Designing a nanobody against the glycine cleavage system H protein

The site on this bacterial glycine cleavage system H protein mixes charged side chains with aromatic rings, small nonpolar patches and exposed backbone. A binder must cover the greasy parts while compensating polar groups for the water they lose. All structures and binding changes here are computed predictions, not experimental observations.

Target sequence: MSNPNLKFARTHEWVLSEGETAKVGISDFAVKELTDLVFMQLPGVGSEMKVGEVFGEVESVKAVSDLYGPVSGTVAAVNSELPGNLQWLSDDPFGKGWIAEIKLADRKELEALMSQDEYVKFCESQAH

Starting nanobody: QVQLVESGGGLVQAGGSLRLSCAASGFTSDNKLMRWYRQAPGKEREWVAAIYSDTDGAYYADSVKGRFTISRDNAKNTVYLQMNSLKPEDTAVYYCNVMDLGDWPSPEKYWGQGTQVTVSA

Computed backbone of the complex, before any changes:
Amino acid sequence: MSNPNLKFARTHEWVLSEGETAKVGISDFAVKELTDLVFMQLPGVGSEMKVGEVFGEVESVKAVSDLYGPVSGTVAAVNSELPGNLQWLSDDPFGKGWIAEIKLADRKELEALMSQDEYVKFCESQAH
Amino acid sequence: QVQLVESGGGLVQAGGSLRLSCAASGFTSDNKLMRWYRQAPGKEREWVAAIYSDTDGAYYADSVKGRFTISRDNAKNTVYLQMNSLKPEDTAVYYCNVMDLGDWPSPEKYWGQGTQVTVSA
Repeated sequence: MSNPNLKFARTHEWVLSEGETAKVGISDFAVKELTDLVFMQLPGVGSEMKVGEVFGEVESVKAVSDLYGPVSGTVAAVNSELPGNLQWLSDDPFGKGWIAEIKLADRKELEALMSQDEYVKFCESQAH
Repeated sequence: QVQLVESGGGLVQAGGSLRLSCAASGFTSDNKLMRWYRQAPGKEREWVAAIYSDTDGAYYADSVKGRFTISRDNAKNTVYLQMNSLKPEDTAVYYCNVMDLGDWPSPEKYWGQGTQVTVSA
């Protein structure tokens, strides 16, 4: 059974909504594709997240990848321990691997994101 | 060569409508995030609307919700911005932007040269 509150962007960020707020992270698929994560720059508390705009970055041994806003909102909290515990992105991507918690600007934006089932199909199309 | 060409700008009275177009060419991927931004004189560039190339879901800034509609025609590689109930504060240069998600994790971003929209009181 898929979680209806868990949604995915095409840039591989996930959004887990709860009422007026949501946690944001990157999917386990993205972590596998980036490989060997070594650095993460978190967003600032109080900053604005906008769809498709950079809110942070993650670095692997191979590349630096920007993190793009999956929805719009104000960053209310960040997982300040995550940069020192990047294994959480692999071990518990939808739990301990959260990057930011935001106050949602518009819950309707969630409707444009992919469900988990849609995201799995999307990732399969990318792997070929 | 990637090219983005905006059109449809002009002078309109408040309450009026304009439809902007952005013709895109040179992309090799069907996986794109297509966006409109605007910049008024003396202000920072402001995000306006976004739509993915493969979904009907659209995103809007609060200042334009209910008045502007973003849409796309993939056969023509064109994205549109229908602007209704225009206000003087909508006066700006409007820019088309496309992020090519086929290059993830390092998507390339492309900008058009902009089209002027002026809304008179």

Numbering is sequential along each chain, not by antibody convention. Mutations are always in the nanobody, and each variant is made from the running best, initially the starting design.

1. CDR2's Tyr59 lies against the target's Val51, Glu109 and Ala112. Should Y59H go into the affinity-maturation round? It is optional: predicted binding seems unaffected, and the running best stands. Histidine loses Ala112 but hydrogen-bonds to Glu109, perhaps an even trade, while framework Tyr37 settles against the target's Glu53.

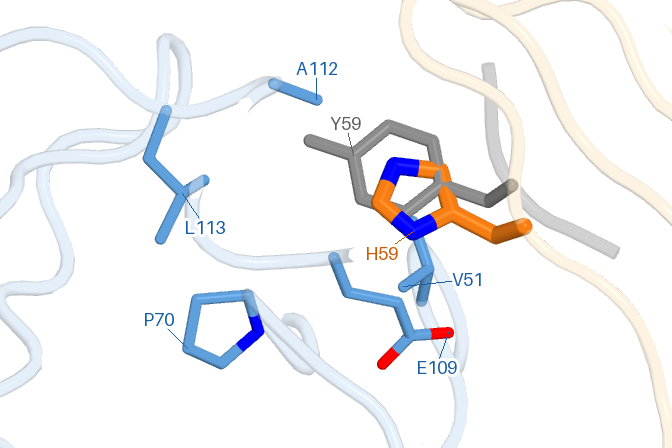
Y59H near the target's Val51, Glu109 and Ala112, with the old side chain gray, the new one orange and target residues blue. Here and below, any dashes link polar atoms that lie close in one sampled model; the text follows the consensus of the predictions, so the two can differ.

2. Asn31 in CDR1 touches the target's Phe122, Gly57 in CDR2 grazes Ala112, and Met99 in CDR3 contacts Tyr68. Is the predicted effect of N31A, G57A and M99W enhancing, neutral or detrimental? Strongly detrimental, so they are dropped. The complex cannot be modelled reliably. Tryptophan may crowd Tyr68, but no single mutation can be blamed.

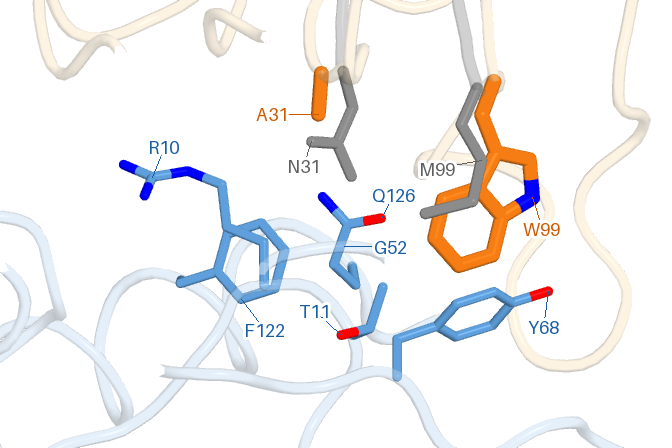
M99W and N31A, with the target's Arg10, Tyr68 and Phe122.

3. N31A and M99I alter the contacts with Phe122 and Tyr68. W104R replaces a CDR3 tryptophan that hydrogen-bonds to the target's Thr11 backbone and nestles among Thr11, His12, Ala30, Glu33 and Leu34. Where does this variant stand against the running best? Far behind in predicted binding, with no dependable placement. Arginine might fill the ring's niche poorly, though either companion mutation could contribute.

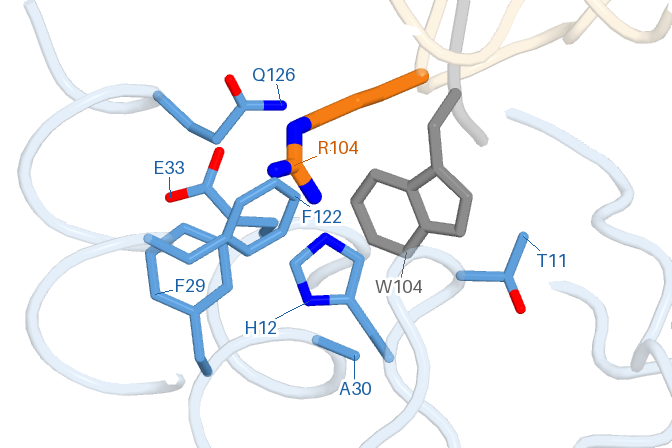
W104R laid onto the earlier design's pose, near the target's Thr11, His12, Ala30 and Glu33.

4. In CDR3, Met99 and Pro107 both meet the target's Tyr68, while Trp104 sits by His12. Should M99W, W104R and P107M go forward? No; together they are predicted to undermine binding severely. No clear binding mode emerges, possibly because changing bulk, charge and flexibility at once reshapes the loop.

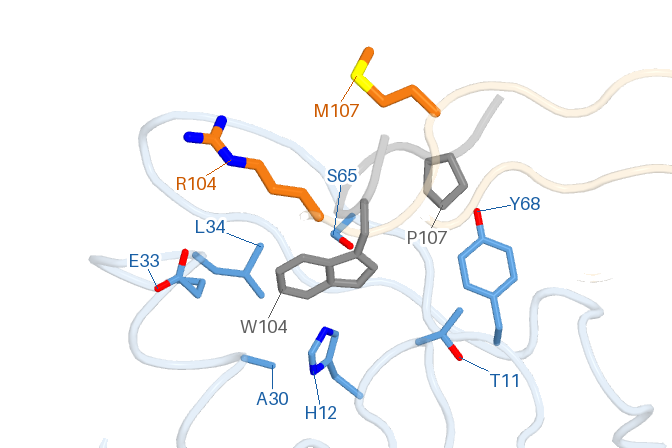
W104R and P107M laid onto the earlier design's pose, near the target's His12, Leu34 and Tyr68.

5. CDR3's Lys109 rests against the target's Tyr68 and hydrogen-bonds to it. How would you classify K109E? As neutral in the prediction, leaving the running best unchanged. Glutamate makes no lasting target contact, which suggests that the lysine adds little.

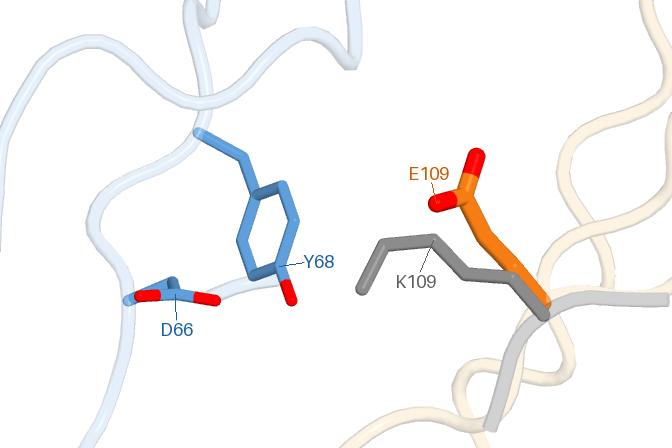
K109E beside the target's Asp66 and Tyr68.

6. CDR3's Pro105 touches the target's Leu34 and hydrogen-bonds through its backbone to Ser65; Pro107 and Lys109 meet Tyr68. Where does the variant with P105A, P107F and K109N stand? Far behind the running best in predicted binding, and its position is uncertain. Proline restricts backbone rotation, so removing both may loosen the loop.

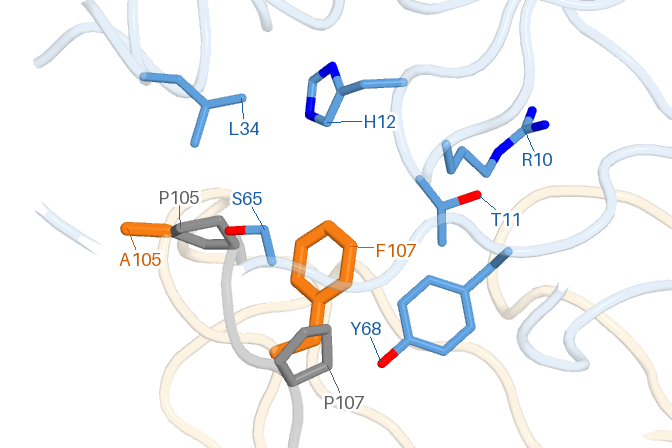
P107F and P105A, with the target's Leu34, Ser65 and Tyr68.

7. CDR2's Asp54 lies against the target's Arg10 and forms a salt bridge with it. Should D54S be adopted? No; it is expected to weaken binding greatly, and no trustworthy complex results. Serine is short and uncharged, so this lone mutation points to the charge pair as an anchor.

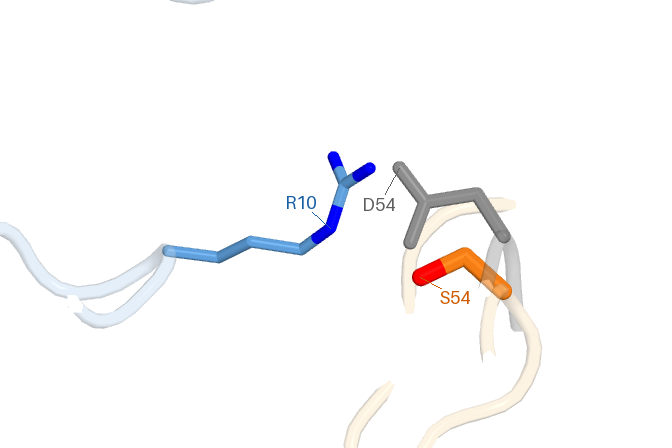
D54S beside the target's Arg10.

8. P105L, P107Y and K109I put larger or greasier side chains where CDR3 meets the target's Leu34, Ser65 and Tyr68. Is their predicted effect enhancing, neutral or detrimental? Heavily detrimental, so none is kept. The docking is unresolved. Extra nonpolar surface may not make up for the shape the prolines give, though the mutations cannot be separated.

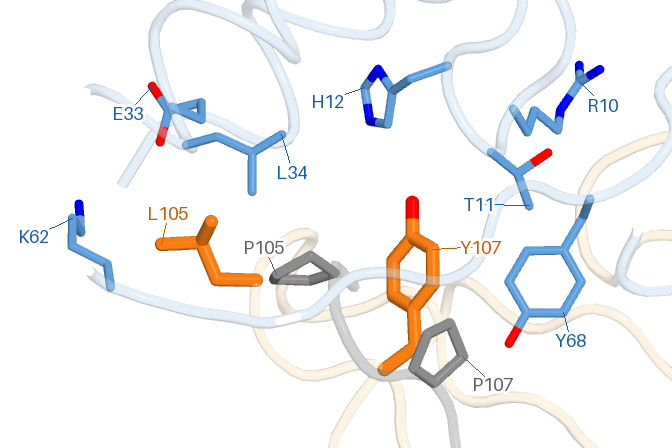
P105L and P107Y, with the target's His12, Leu34 and Tyr68.

9. P107K changes only the proline that leans on the target's Tyr68. Where does it stand against the running best? Far behind in predicted binding, with no settled orientation. Replacing this proline is enough by itself. A need for its compact, rigid ring would also fit the variants carrying methionine, phenylalanine or tyrosine here.

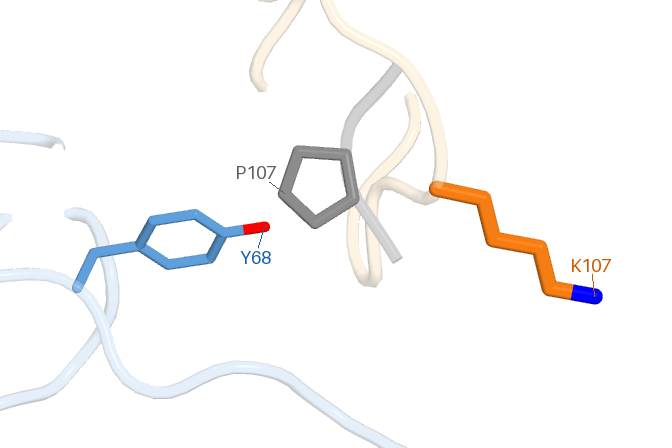
P107K laid onto the earlier design's pose, beside the target's Tyr68.

10. CDR1's Arg35 hydrogen-bonds to the target's Gly52 backbone, Gly57 skims Ala112, and Tyr59 contacts Val51, Glu109 and Ala112. Should R35K, G57Y and Y59H go forward? Yes; they are predicted to boost binding, and this variant becomes the running best. Lys35 keeps the hydrogen bond and adds a salt bridge to Glu53. Tyr57 covers Lys108, Glu109 and Ala112 and hydrogen-bonds to the Lys108 backbone, while His59 bonds to Glu109. Elsewhere, the binder's Tyr37 and Trp47 press against Glu53, and its Lys109 pairs with Asp66. Since Y59H alone was neutral, the new charge pair or the tyrosine's coverage may explain the gain, but neither is tested alone.

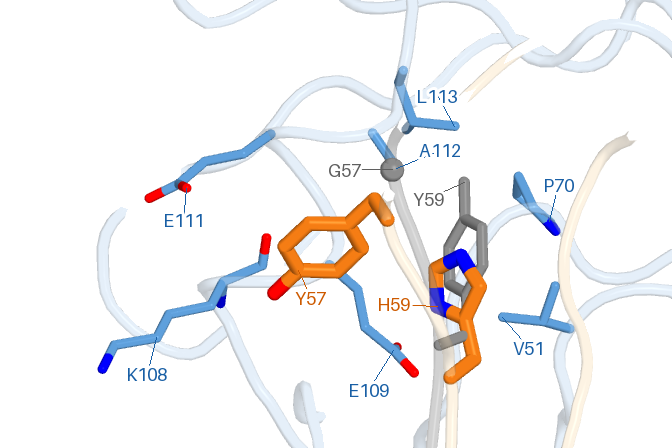
Y59H and G57Y, with the target's Val51, Lys108, Glu109 and Ala112.

11. CDR2's Tyr52 lies against the target's Arg10. How would you classify Y52D? As strongly detrimental to predicted affinity, so tyrosine stays. Aspartate does form a salt bridge with Arg10, but that apparently cannot replace the broad ring. With the binder's Asp54 already paired to this arginine, the two negative charges may also repel.

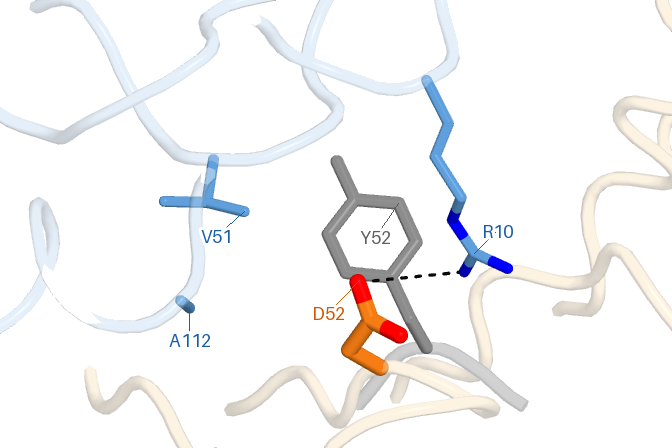
Y52D, with the target's Arg10, Val51 and Ala112.

12. The binder's Lys109 now pairs with the target's Asp66 as well as contacting Tyr68. Where does K109D stand? Level with the running best in predicted binding, and it is not carried forward. Aspartate holds no steady contact, echoing glutamate. The lysine's salt bridge seems dispensable, perhaps because water competes well for these charges.

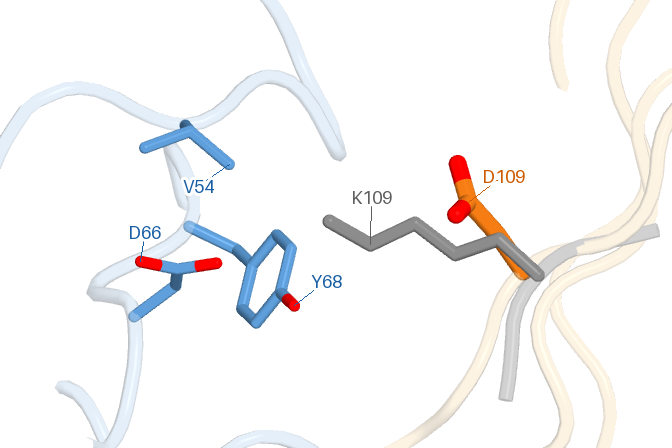
K109D near the target's Val54, Asp66 and Tyr68.

13. In the running best, Asn31 only brushes the target's Phe122 and Gln126. Should N31L go into the next round? Yes; it seems to strengthen predicted binding and becomes the new running best. Leucine fits against Phe122 and Arg10. Its branched hydrocarbon probably suits the aromatic ring and arginine's nonpolar stem better than a polar amide does.

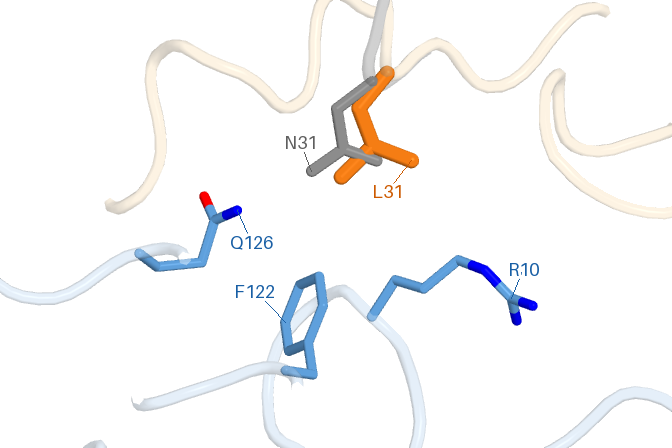
N31L among the target's Arg10, Phe122 and Gln126.

14. Asp54 still forms its salt bridge with the target's Arg10, which Leu31 now also touches. What is the predicted effect of D54S in this setting? Again strongly detrimental, and it is discarded. The nanobody has no reliable placement, suggesting that the added contacts cannot stand in for the charge pair.

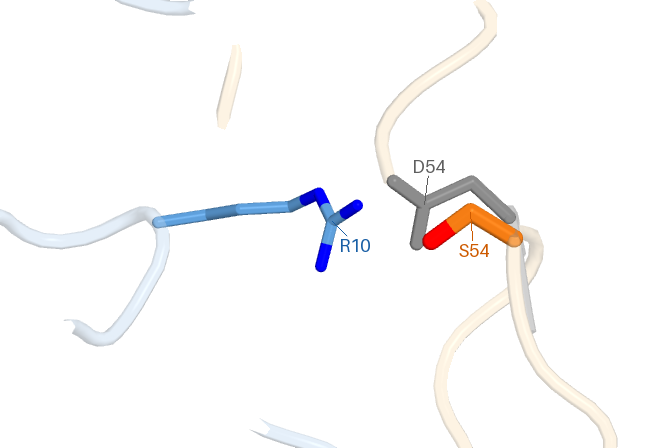
D54S next to the target's Arg10.

15. In CDR2, Tyr52 meets the target's Arg10, and His59 touches Val51 and bonds to Glu109. Tyr57 now spans Lys108, Glu109, Glu111 and Ala112, hydrogen-bonding to the backbone of the first two. Where does the variant with Y52L, Y57F and H59I stand? Far behind the running best in predicted binding, without a credible complex. All three remove polar groups, so lost hydrogen bonds are a plausible cause, as is the missing ring at position 52.

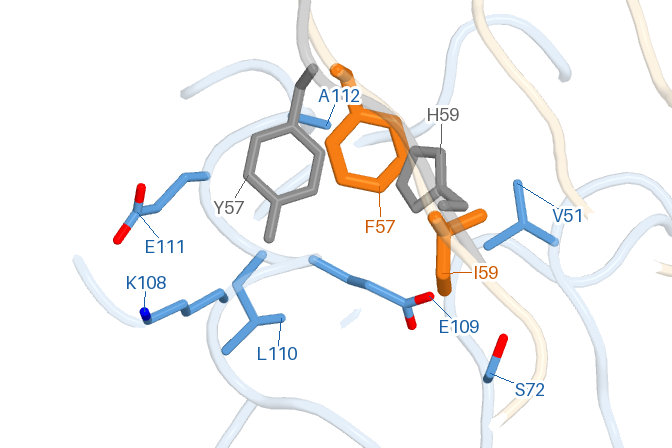
Y57F and H59I laid onto the earlier design's pose, near the target's Val51, Lys108, Glu109 and Ala112.

16. Asp54 pairs with the target's Arg10, Tyr57 bonds to the backbone at Lys108 and Glu109, and Pro105 meets Leu34 and Ser65. Should D54R, Y57F and P105A be adopted? No; predicted binding falls sharply, and the arrangement is left undefined. Arginine facing Arg10 would turn attraction into repulsion, consistent with D54S, although the lost hydroxyl and proline may also matter.

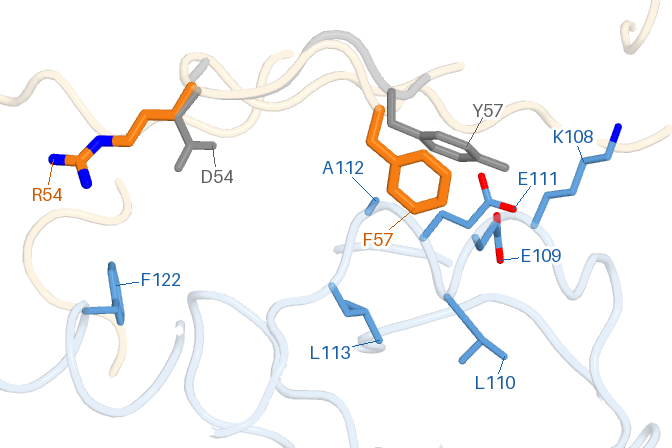
Y57F and D54R laid onto the earlier design's pose, near the target's Lys108, Glu109, Ala112 and Phe122.

The best design overall is variant 13, carrying N31L, R35K, G57Y and Y59H. It is predicted to bind far better than the start, with moderate confidence in the modelled interface.

Final nanobody: QVQLVESGGGLVQAGGSLRLSCAASGFTSDLKLMKWYRQAPGKEREWVAAIYSDTDYAHYADSVKGRFTISRDNAKNTVYLQMNSLKPEDTAVYYCNVMDLGDWPSPEKYWGQGTQVTVSA

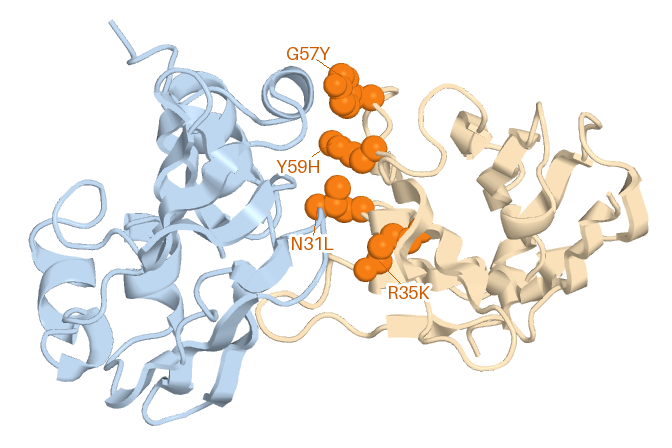
The final complex, with the target pale blue, the binder pale orange and side chains that differ from the start as orange spheres.

The predictions favor surrounding the target's Arg10 with an acid at binder position 54, an aromatic ring at 52 and a leucine at 31 that also reaches Phe122. They favor keeping Pro107 against Tyr68. As a group, Lys35 by the target's Glu53 and Tyr57 and His59 by its Glu109 are also preferred, though tyrosine served equally well at 59 in the starting design. Trp104 near His12, Pro105 near Leu34 and Met99 near Tyr68 are sensible to retain, but were changed only in combinations. Binder position 109 tolerates either charge. The changes to avoid are removing the acid at 54, swapping the ring at 52 for another acid, replacing the CDR3 prolines, and making CDR2's polar contacts purely hydrophobic all at once.